User: The target is the biotin carboxyl carrier protein subunit of acetyl-CoA carboxylase from Micrococcales.

Target sequence: LRPLSRRGRMQRRLAERERASGPSQPEGRAPMPGSIVAVHVADGDVVHAGDPLVSIEAMKMEHPVLAPHDGTVHLLVALGDQVRRDQPVARVSEQETA

Starting nanobody, numbered sequentially: DVQLVESGGGSVQAGGSLRLSCAASGRISSSYSVAWFRQAPGKEREFVVAILLSLGYESYADSVKGRFTISVDNAKDTVYLQMNSLKPEDTAVYYCAARRGFSRDSGEYDYWGLGTQVTVSS

Folding the sequences together gives this model.
Amino acid sequence: LRPLSRRGRMQRRLAERERASGPSQPEGRAPMPGSIVAVHVADGDVVHAGDPLVSIEAMKMEHPVLAPHDGTVHLLVALGDQVRRDQPVARVSEQETA
Amino acid sequence: DVQLVESGGGSVQAGGSLRLSCAASGRISSSYSVAWFRQAPGKEREFVVAILLSLGYESYADSVKGRFTISVDNAKDTVYLQMNSLKPEDTAVYYCAARRGFSRDSGEYDYWGLGTQVTVSS
């Protein structure tokens, strides 16, 4: 068996995502509309699965958005931002195999 | 401005226990994390444990998980590190640190104590 090229690996991952219909999302998403009331990590931080990324206040309750897996954080929101249901608030990029 | 003072260090035989304290002067808001780092002679400072106060989220280094427990006494603005089943490898200067938000990276922490020595003999 021959290992796939970088392009071939990317194309296969995209096809698998389409077929699975249940996405392995690199993004933490807002579960409801609300305000960003805390940002727990900085852009570029390395996090572990389950680490809190931001907190959203809705109906006087704080709802943390957690890292879906280990990786490097890219923040998409800031303290005080209003967010909508399913809005991406952070991306957690896994390290690709070299 | 936050000042951190560690105490509770000392010498103990392997298998023993110690409890470290980190007293904060000045109010640390719930948006802060408090962490313990340690540094053995000739080694780089390493992460031991942190707690994000607003969420009570705790994260431990693998080397201490199950043996060390962090806890908070909000009334005294004090964080504790209970260290059980101590090993000679735990010998180090232990530092308390604080920052807004959560991190395991010592370079991301803004406030530091002066450290307390822990020595575990065979």
């Amino acid at each position: 068996l021959r290992p796939l090229s970088r392009r071939g690996r990317m194309q296969r991952r995209l096809a698998e995502r389409e077929r699975a219909s249940g996405p392995s999302q690199p993004e933490g998403r807002a579960p409801m509309p609300g305000s960003i009331v805390a940002v727990h990590v900085a852009d570029g931080d390395v996090v572990h699965a389950g680490d809190p990324l931001v907190s959203i206040e809705a109906m006087k309750m704080e709802h943390p958005v957690l890292a879906p897996h280990d990786g490097t954080v890219h923040l998409l929101v800031a303290l005080g931002d209003q967010v909508r249901r399913d809005q991406p608030v952070a991306r957690v990029s896994e390290q690709e195999t070299a | 401005d936050v000042q951190l003072v560690e105490s509770g260090g000392g010498s103990v035989q392997a298998g023993g226990s110690l409890r470290l304290s980190c007293a904060a002067s000045g109010r640390i808001s719930s948006s802060y994390s408090v962490a313990w780092f340690r540094q053995a002679p000739g080694k780089e400072r390493e992460f031991v444990v942190a707690i994000l106060l607003s969420l009570g989220y705790e994260s431990y280094a693998d080397s201490v998980k199950g043996r060390f427990t962090i806890s908070v006494d909000n009334a005294k603005d004090t964080v504790y590190l209970q260290m059980n089943s101590l090993k000679p490898e735990d010998t180090a200067v232990y530092y308390c640190a604080a920052r807004r938000g959560f991190s395991r990276d010592s370079g991301e922490y803004d406030y530091w104590g002066l450290g307390t020595q822990v020595t575990v003999s065979s």

Structures and outcomes alike are computed, not measured, so each effect reflects how a predicted interface is rated.

Would the binder substitution F to W at position 102, in CDR3, be a predicted gain or loss for binding?

Expert: A predicted gain. F102 makes a backbone-to-backbone hydrogen bond with target H40 and rests against target D51. W102 keeps both, reaches target V41 and adds a hydrogen bond to D51. The indole probably helps by offering a broader face and an NH donor that phenylalanine lacks. This design becomes the incumbent, the best so far.

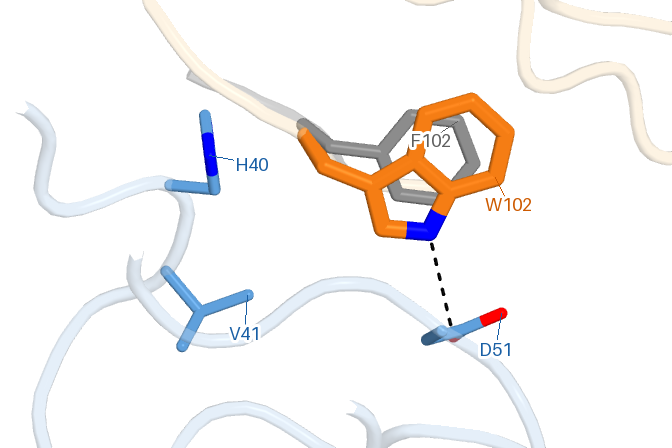
F to W at 102 beside target H40, V41 and D51, with the old side chain gray, the new one orange and target residues blue. Here and below, any dashes link polar atoms that lie close in one sampled model; the discussion ignores those that don't recur across predictions.

User: Good or bad for predicted binding: G to A at position 101?

Expert: Bad, by a large margin. This CDR3 glycine only grazes target H40, whereas alanine packs against it. That extra contact doesn't explain the loss, and the incumbent stands.

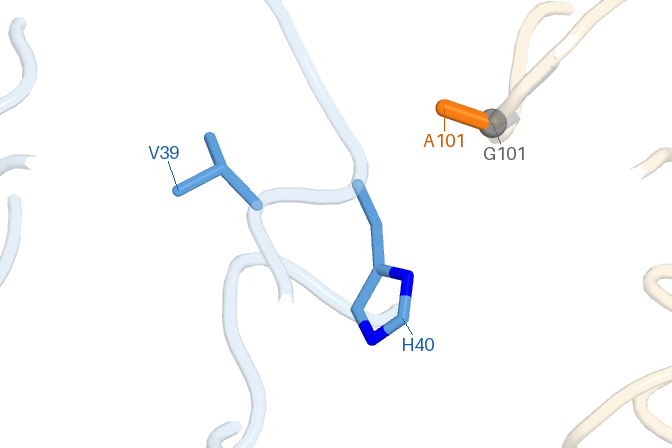
G to A at 101 near target V39 and H40, with the old binder overlaid on the new pose.

User: Is Y to F at position 57, with E to N at 108, likely to harm binding?

Expert: No, it is likely beneficial. In CDR2, F57 gives up the tyrosine's hydrogen bond to target D51 but still lies against the target loop at G50, D51 and P52. In CDR3, N108 removes a negative charge close to target D45, plausibly easing repulsion. Binder W102 also gains contact with target P52. Neither substitution can be credited alone, and both join the incumbent.

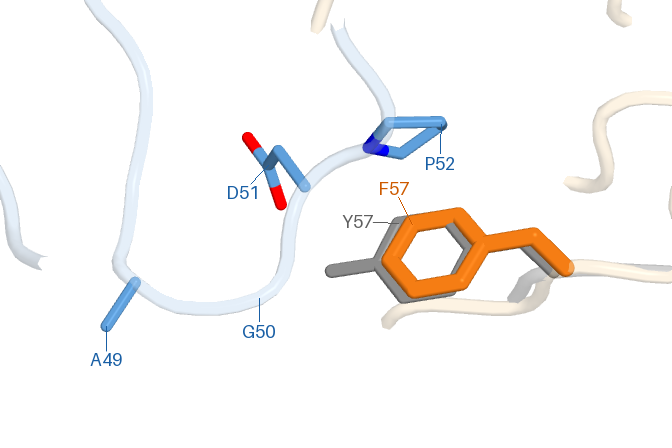
Y to F at 57, with target A49, G50, D51 and P52.

User: Would L to T at position 52, with R to Y at 104, be a gain or a loss?

Expert: A large predicted loss, so both are dropped. Binder L52, in CDR2, sits against target H40 and P52, while R104, in CDR3, lies along target H48 and forms a salt bridge with D51. Threonine offers less nonpolar surface and tyrosine has no positive charge, so either could be responsible. The variant has no reliable pose to inspect.

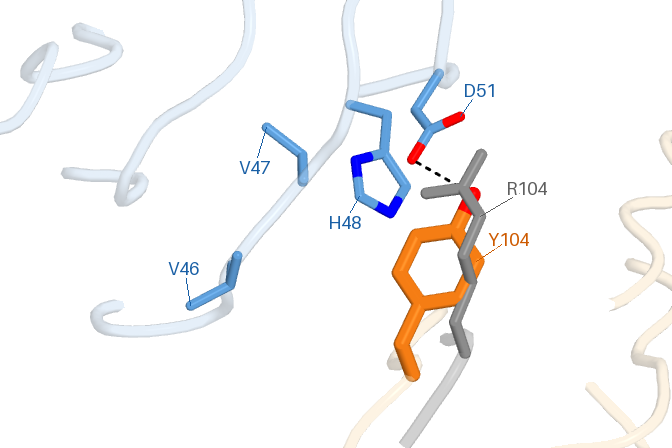
R to Y at 104, with target V46, V47, H48 and D51.

User: Good or bad for binding: F to W at position 57?

Expert: Very bad, in the prediction. W57 still touches target P52 and reaches L66, but loses the contacts F57 has with G50 and D51. Binder R104 also loses its salt bridge to D51. The larger ring seems to fit this loop poorly, disturbing a neighboring interaction too. The incumbent keeps F57.

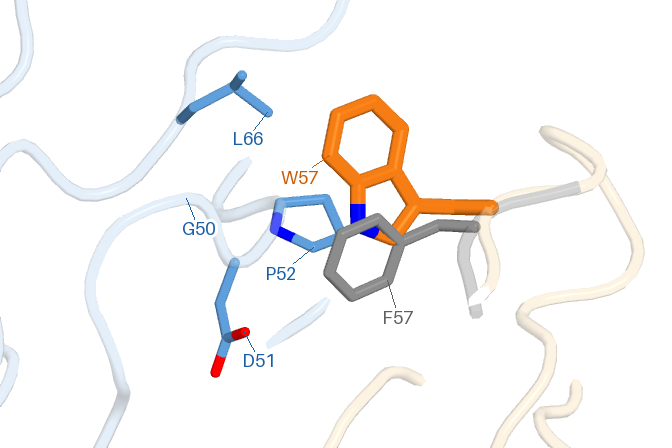
F to W at 57, with target G50, D51, P52 and L66.

User: Are L to I at position 52, S to D at 54 and L to F at 55 likely to be harmful together?

Expert: Yes, likely very harmful, and none is kept. In the incumbent's CDR2, both leucines contact target H40 and P52, L55 also reaches E62 and P64, and S54 brushes H40 and E62. Aspartate might repel E62, and the reshaped hydrophobic side chains might fit badly, but the variant's placement is too uncertain to tell.

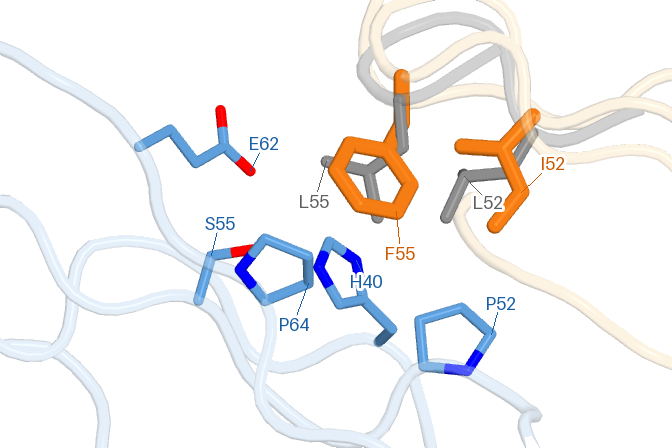
L to F at 55 and L to I at 52, overlaid on the earlier pose, with target H40, P52, S55, E62 and P64.

User: Would G to Q at position 101 be a gain or a loss?

Expert: Neither one, as predicted. Where glycine hardly meets the target, glutamine packs against H40 and V41 and hydrogen-bonds to the backbone of V39 and V41. Possibly offsetting this, binder L55 loses target E62 and P64, and binder W102 loses target P52. Since glutamine is tolerated, size alone cannot explain the alanine result. The incumbent retains G101.

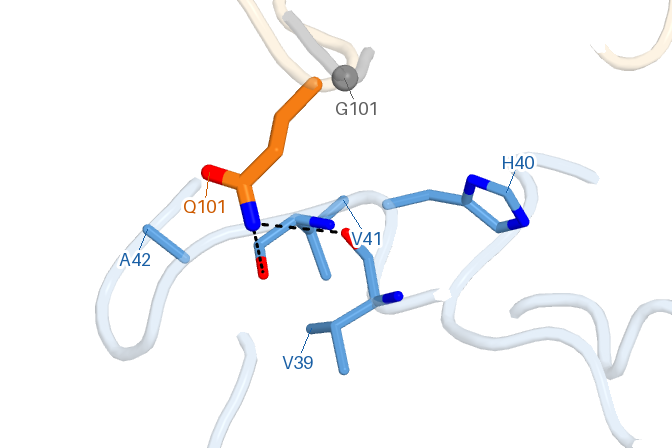
G to Q at 101, with target V39, H40, V41 and A42.

User: Good or bad: L to W at position 55, F to I at 57 and R to N at 104?

Expert: Bad, with a steep predicted drop and no trustworthy pose. The trial puts a bulky ring where L55 meets target H40 and P52, removes the ring lying on target G50 to P52, and takes away the charge paired with target D51. Any of these could matter, and all are discarded.

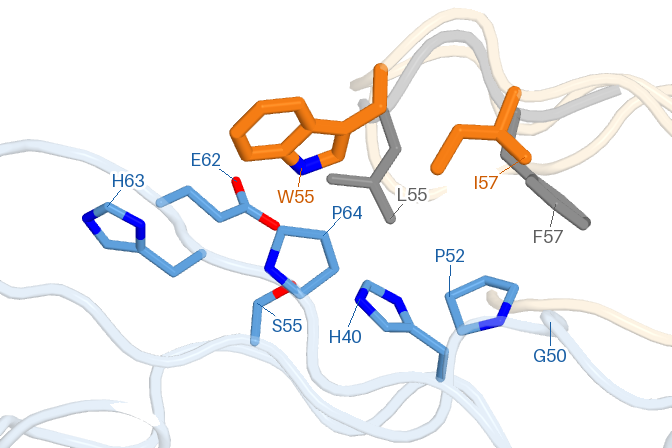
L to W at 55 and F to I at 57, overlaid on the earlier pose, with target H40, G50, P52, S55, E62, H63 and P64.

User: Is L to D at position 55, with F to K at 57, likely to harm binding?

Expert: Yes, likely severely, so the incumbent stays. Both original side chains cover target P52, and charged replacements would be costly to bury there. Aspartate could also repel target E62. These remain inferences, because the prediction cannot place this variant with confidence.

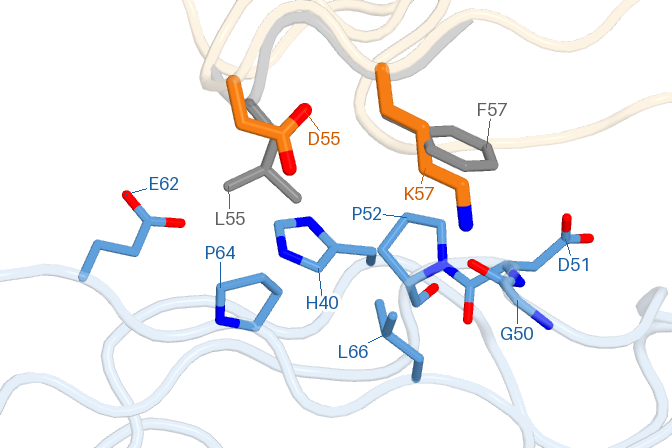
F to K at 57 and L to D at 55, overlaid on the earlier pose, with target H40, G50, D51, P52, E62, P64 and L66.

User: Would R to S at position 104 be a gain or a loss?

Expert: A large computed loss. Serine hydrogen-bonds to target H48, but gives up arginine's packing against that residue and its salt bridge to target D51. As a lone substitution, it suggests that arginine's reach and charge are worth much more than one new hydrogen bond. R104 stays.

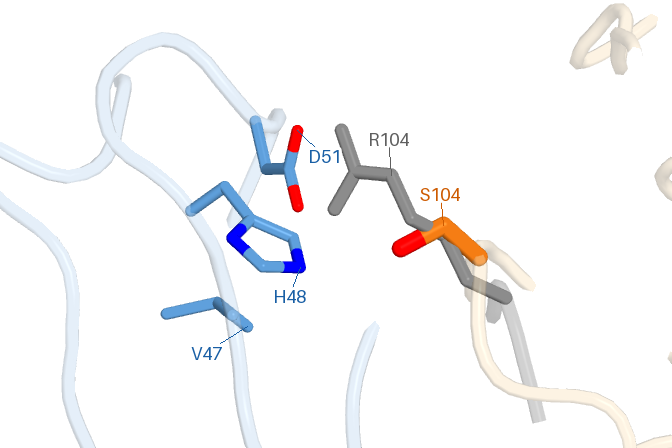
R to S at 104, with target V47, H48 and D51.

User: Good or bad for binding: L to F at position 52, with R to P at 99?

Expert: Predicted to be very bad, and neither carries forward. Phenylalanine may crowd the spot where L52 meets target H40 and P52. Binder R99 only skims target D45, but proline there removes a positive charge and could distort CDR3. No dependable pose emerges to separate these explanations.

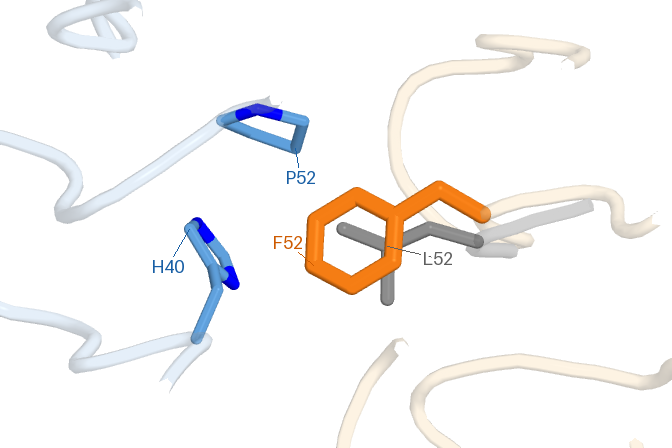
L to F at 52, overlaid on the earlier pose, with target H40 and P52.

User: Is a trial of L to N at position 55, G to H at 101 and R to G at 104 likely to be harmful?

Expert: Yes, likely very harmful, leaving the incumbent unchanged. It makes a hydrophobic contact with target P52 polar, adds a ring beside target H40 and removes the side chain that pairs with target D51. The pose is unresolved, but the earlier serine result suggests that losing R104 could suffice.

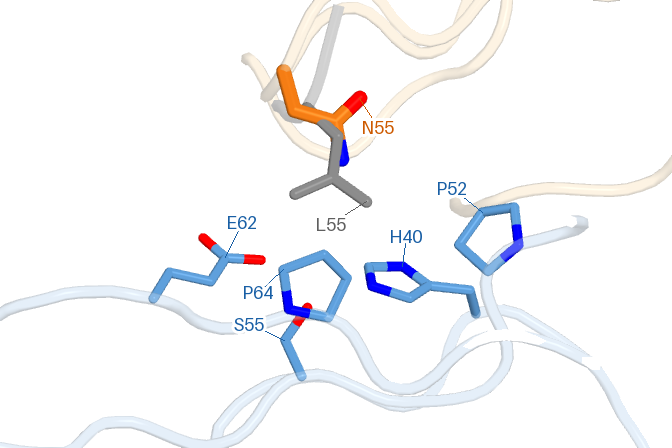
L to N at 55, overlaid on the earlier pose, with target H40, P52, S55, E62 and P64.

User: Would L to P at position 52, R to K at 99 and R to K at 104 be a gain or a loss?

Expert: A heavy predicted loss, with no convincing pose, so none is adopted. The lysines preserve the charges near target D45 and D51, though with less reach and fewer hydrogen-bond donors. Proline removes the leucine's contact surface for target H40 and P52 and may bend CDR2. This trial therefore cannot show whether lysine alone would serve.

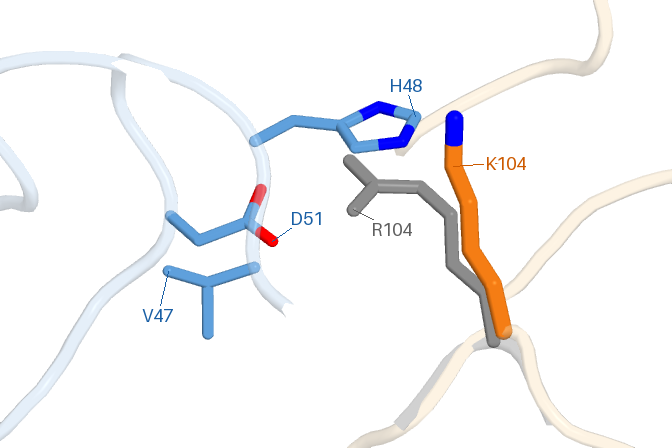
R to K at 104, overlaid on the earlier pose, with target V47, H48 and D51.

User: Good or bad: L to V at position 55?

Expert: Bad, and the predicted loss is large. Of leucine's contacts with target H40, P52, E62 and P64, valine keeps only E62. Being hydrophobic is apparently not enough, as the shorter side chain seems unable to span the patch. The incumbent keeps L55.

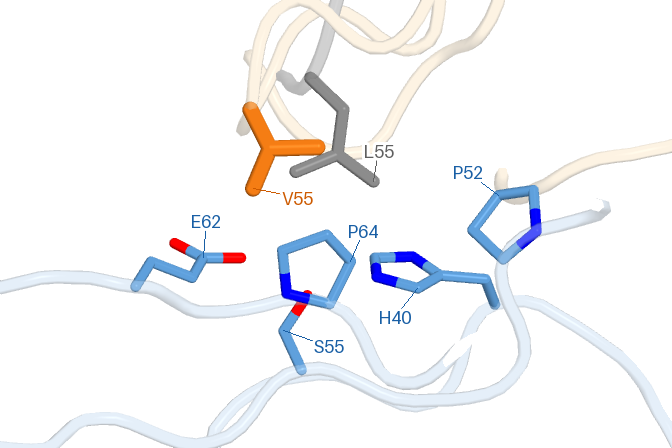
L to V at 55, with target H40, P52, S55, E62 and P64.

User: Are F to Y at position 57, E to T at 58 and W to F at 102 likely to harm binding?

Expert: No, they are likely neutral together. Y57 regains its hydrogen bond to target D51, while F102 loses tryptophan's bond to D51 and its contacts with V41 and P52. Position 58 has no consistent target contact either way. Binder L52 also loses target P52, and binder L55 loses E62 and P64. The contacts don't fully explain the tie, and the incumbent stands.

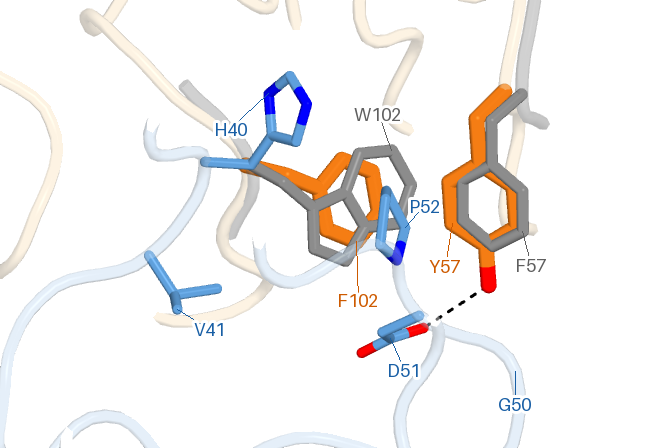
W to F at 102 and F to Y at 57, with target H40, V41, G50, D51 and P52.

User: Would V to I at position 34, S to R at 54 and G to Q at 101 be a gain or a loss?

Expert: A predicted gain, and all three enter the incumbent. Unlike the lightly touching serine, R54 packs against target A38 and E62 and forms a salt bridge with E62. Q101 again bonds to the backbone of target V39 and V41. Position 34, in CDR1, makes no stable target contact before or after. Binder L55 loses target E62, and W102 loses target P52. Since Q101 alone is neutral, the salt bridge is a plausible contributor, though no trial isolates it.

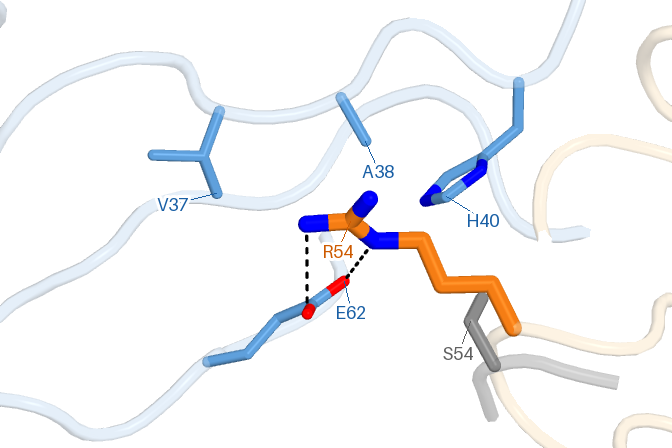
S to R at 54, with target V37, A38, H40 and E62.

User: Good or bad for binding: L to Y at position 55, with Q to G at 101?

Expert: Bad, with a large predicted loss and a shifted pose. Y55 hydrogen-bonds to target S55 and E62 and touches H40 and P64, but leaves P52. G101 forfeits glutamine's backbone bonds. Binder F57 trades target D51 for P64 and L66, R54 loses target A38, and W102 regains target P52. Earlier incumbents tolerate glycine, so tyrosine may be displacing the binder, but the two effects aren't separated. Neither substitution is kept.

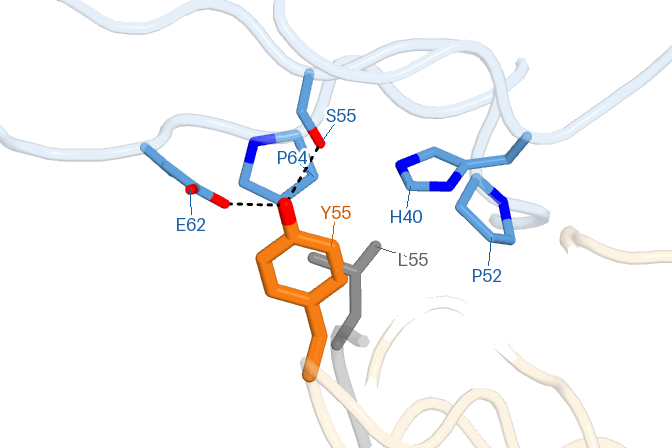
L to Y at 55, with target H40, P52, S55, E62 and P64.

User: Which design is best overall?

Expert: The incumbent carrying I34, R54, F57, Q101, W102 and N108. Its predicted binding is far better than the starting nanobody's, and its interface is modelled with confidence.

Final sequence: DVQLVESGGGSVQAGGSLRLSCAASGRISSSYSIAWFRQAPGKEREFVVAILLRLGFESYADSVKGRFTISVDNAKDTVYLQMNSLKPEDTAVYYCAARRQWSRDSGNYDYWGLGTQVTVSS

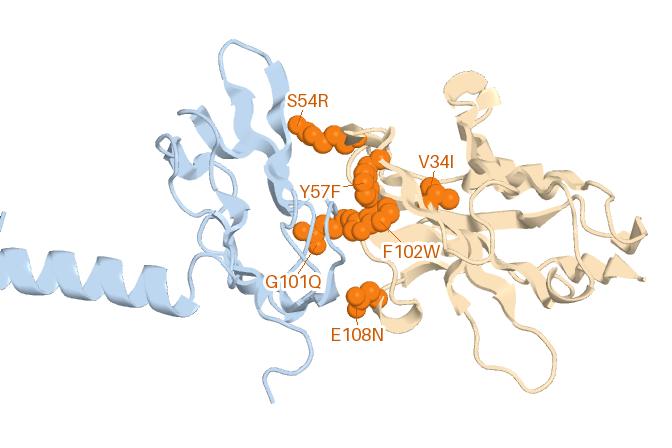
The whole final complex, with the target pale blue, the binder pale orange and side chains that differ from the start as orange spheres.

User: What does this target want from a binder?

Expert: The predictions favor a close-fitting hydrophobic core flanked by positive charges. Binder L52 and L55 cover target H40 and P52, and F57 lies on target G50 to P52, where tyrosine also appears workable. W102 pairs with the backbone of target H40 and hydrogen-bonds to D51. Q101 bonds to the backbone of target V39 and V41, though it brings no predicted gain alone.

Around this core, binder R104 pairs with target D51, R54 with E62 and R99 with D45, with the clearest evidence for R104. A neutral residue at binder position 108 may also suit target D45.

Single substitutions argue against valine at 55, tryptophan at 57, alanine at 101 and serine at 104. Every trial replacing L52, L55 or R104 is predicted to be much worse, although most change several residues at once. The predictions favor preserving those three and the ring size at 57, even when a replacement offers new contacts.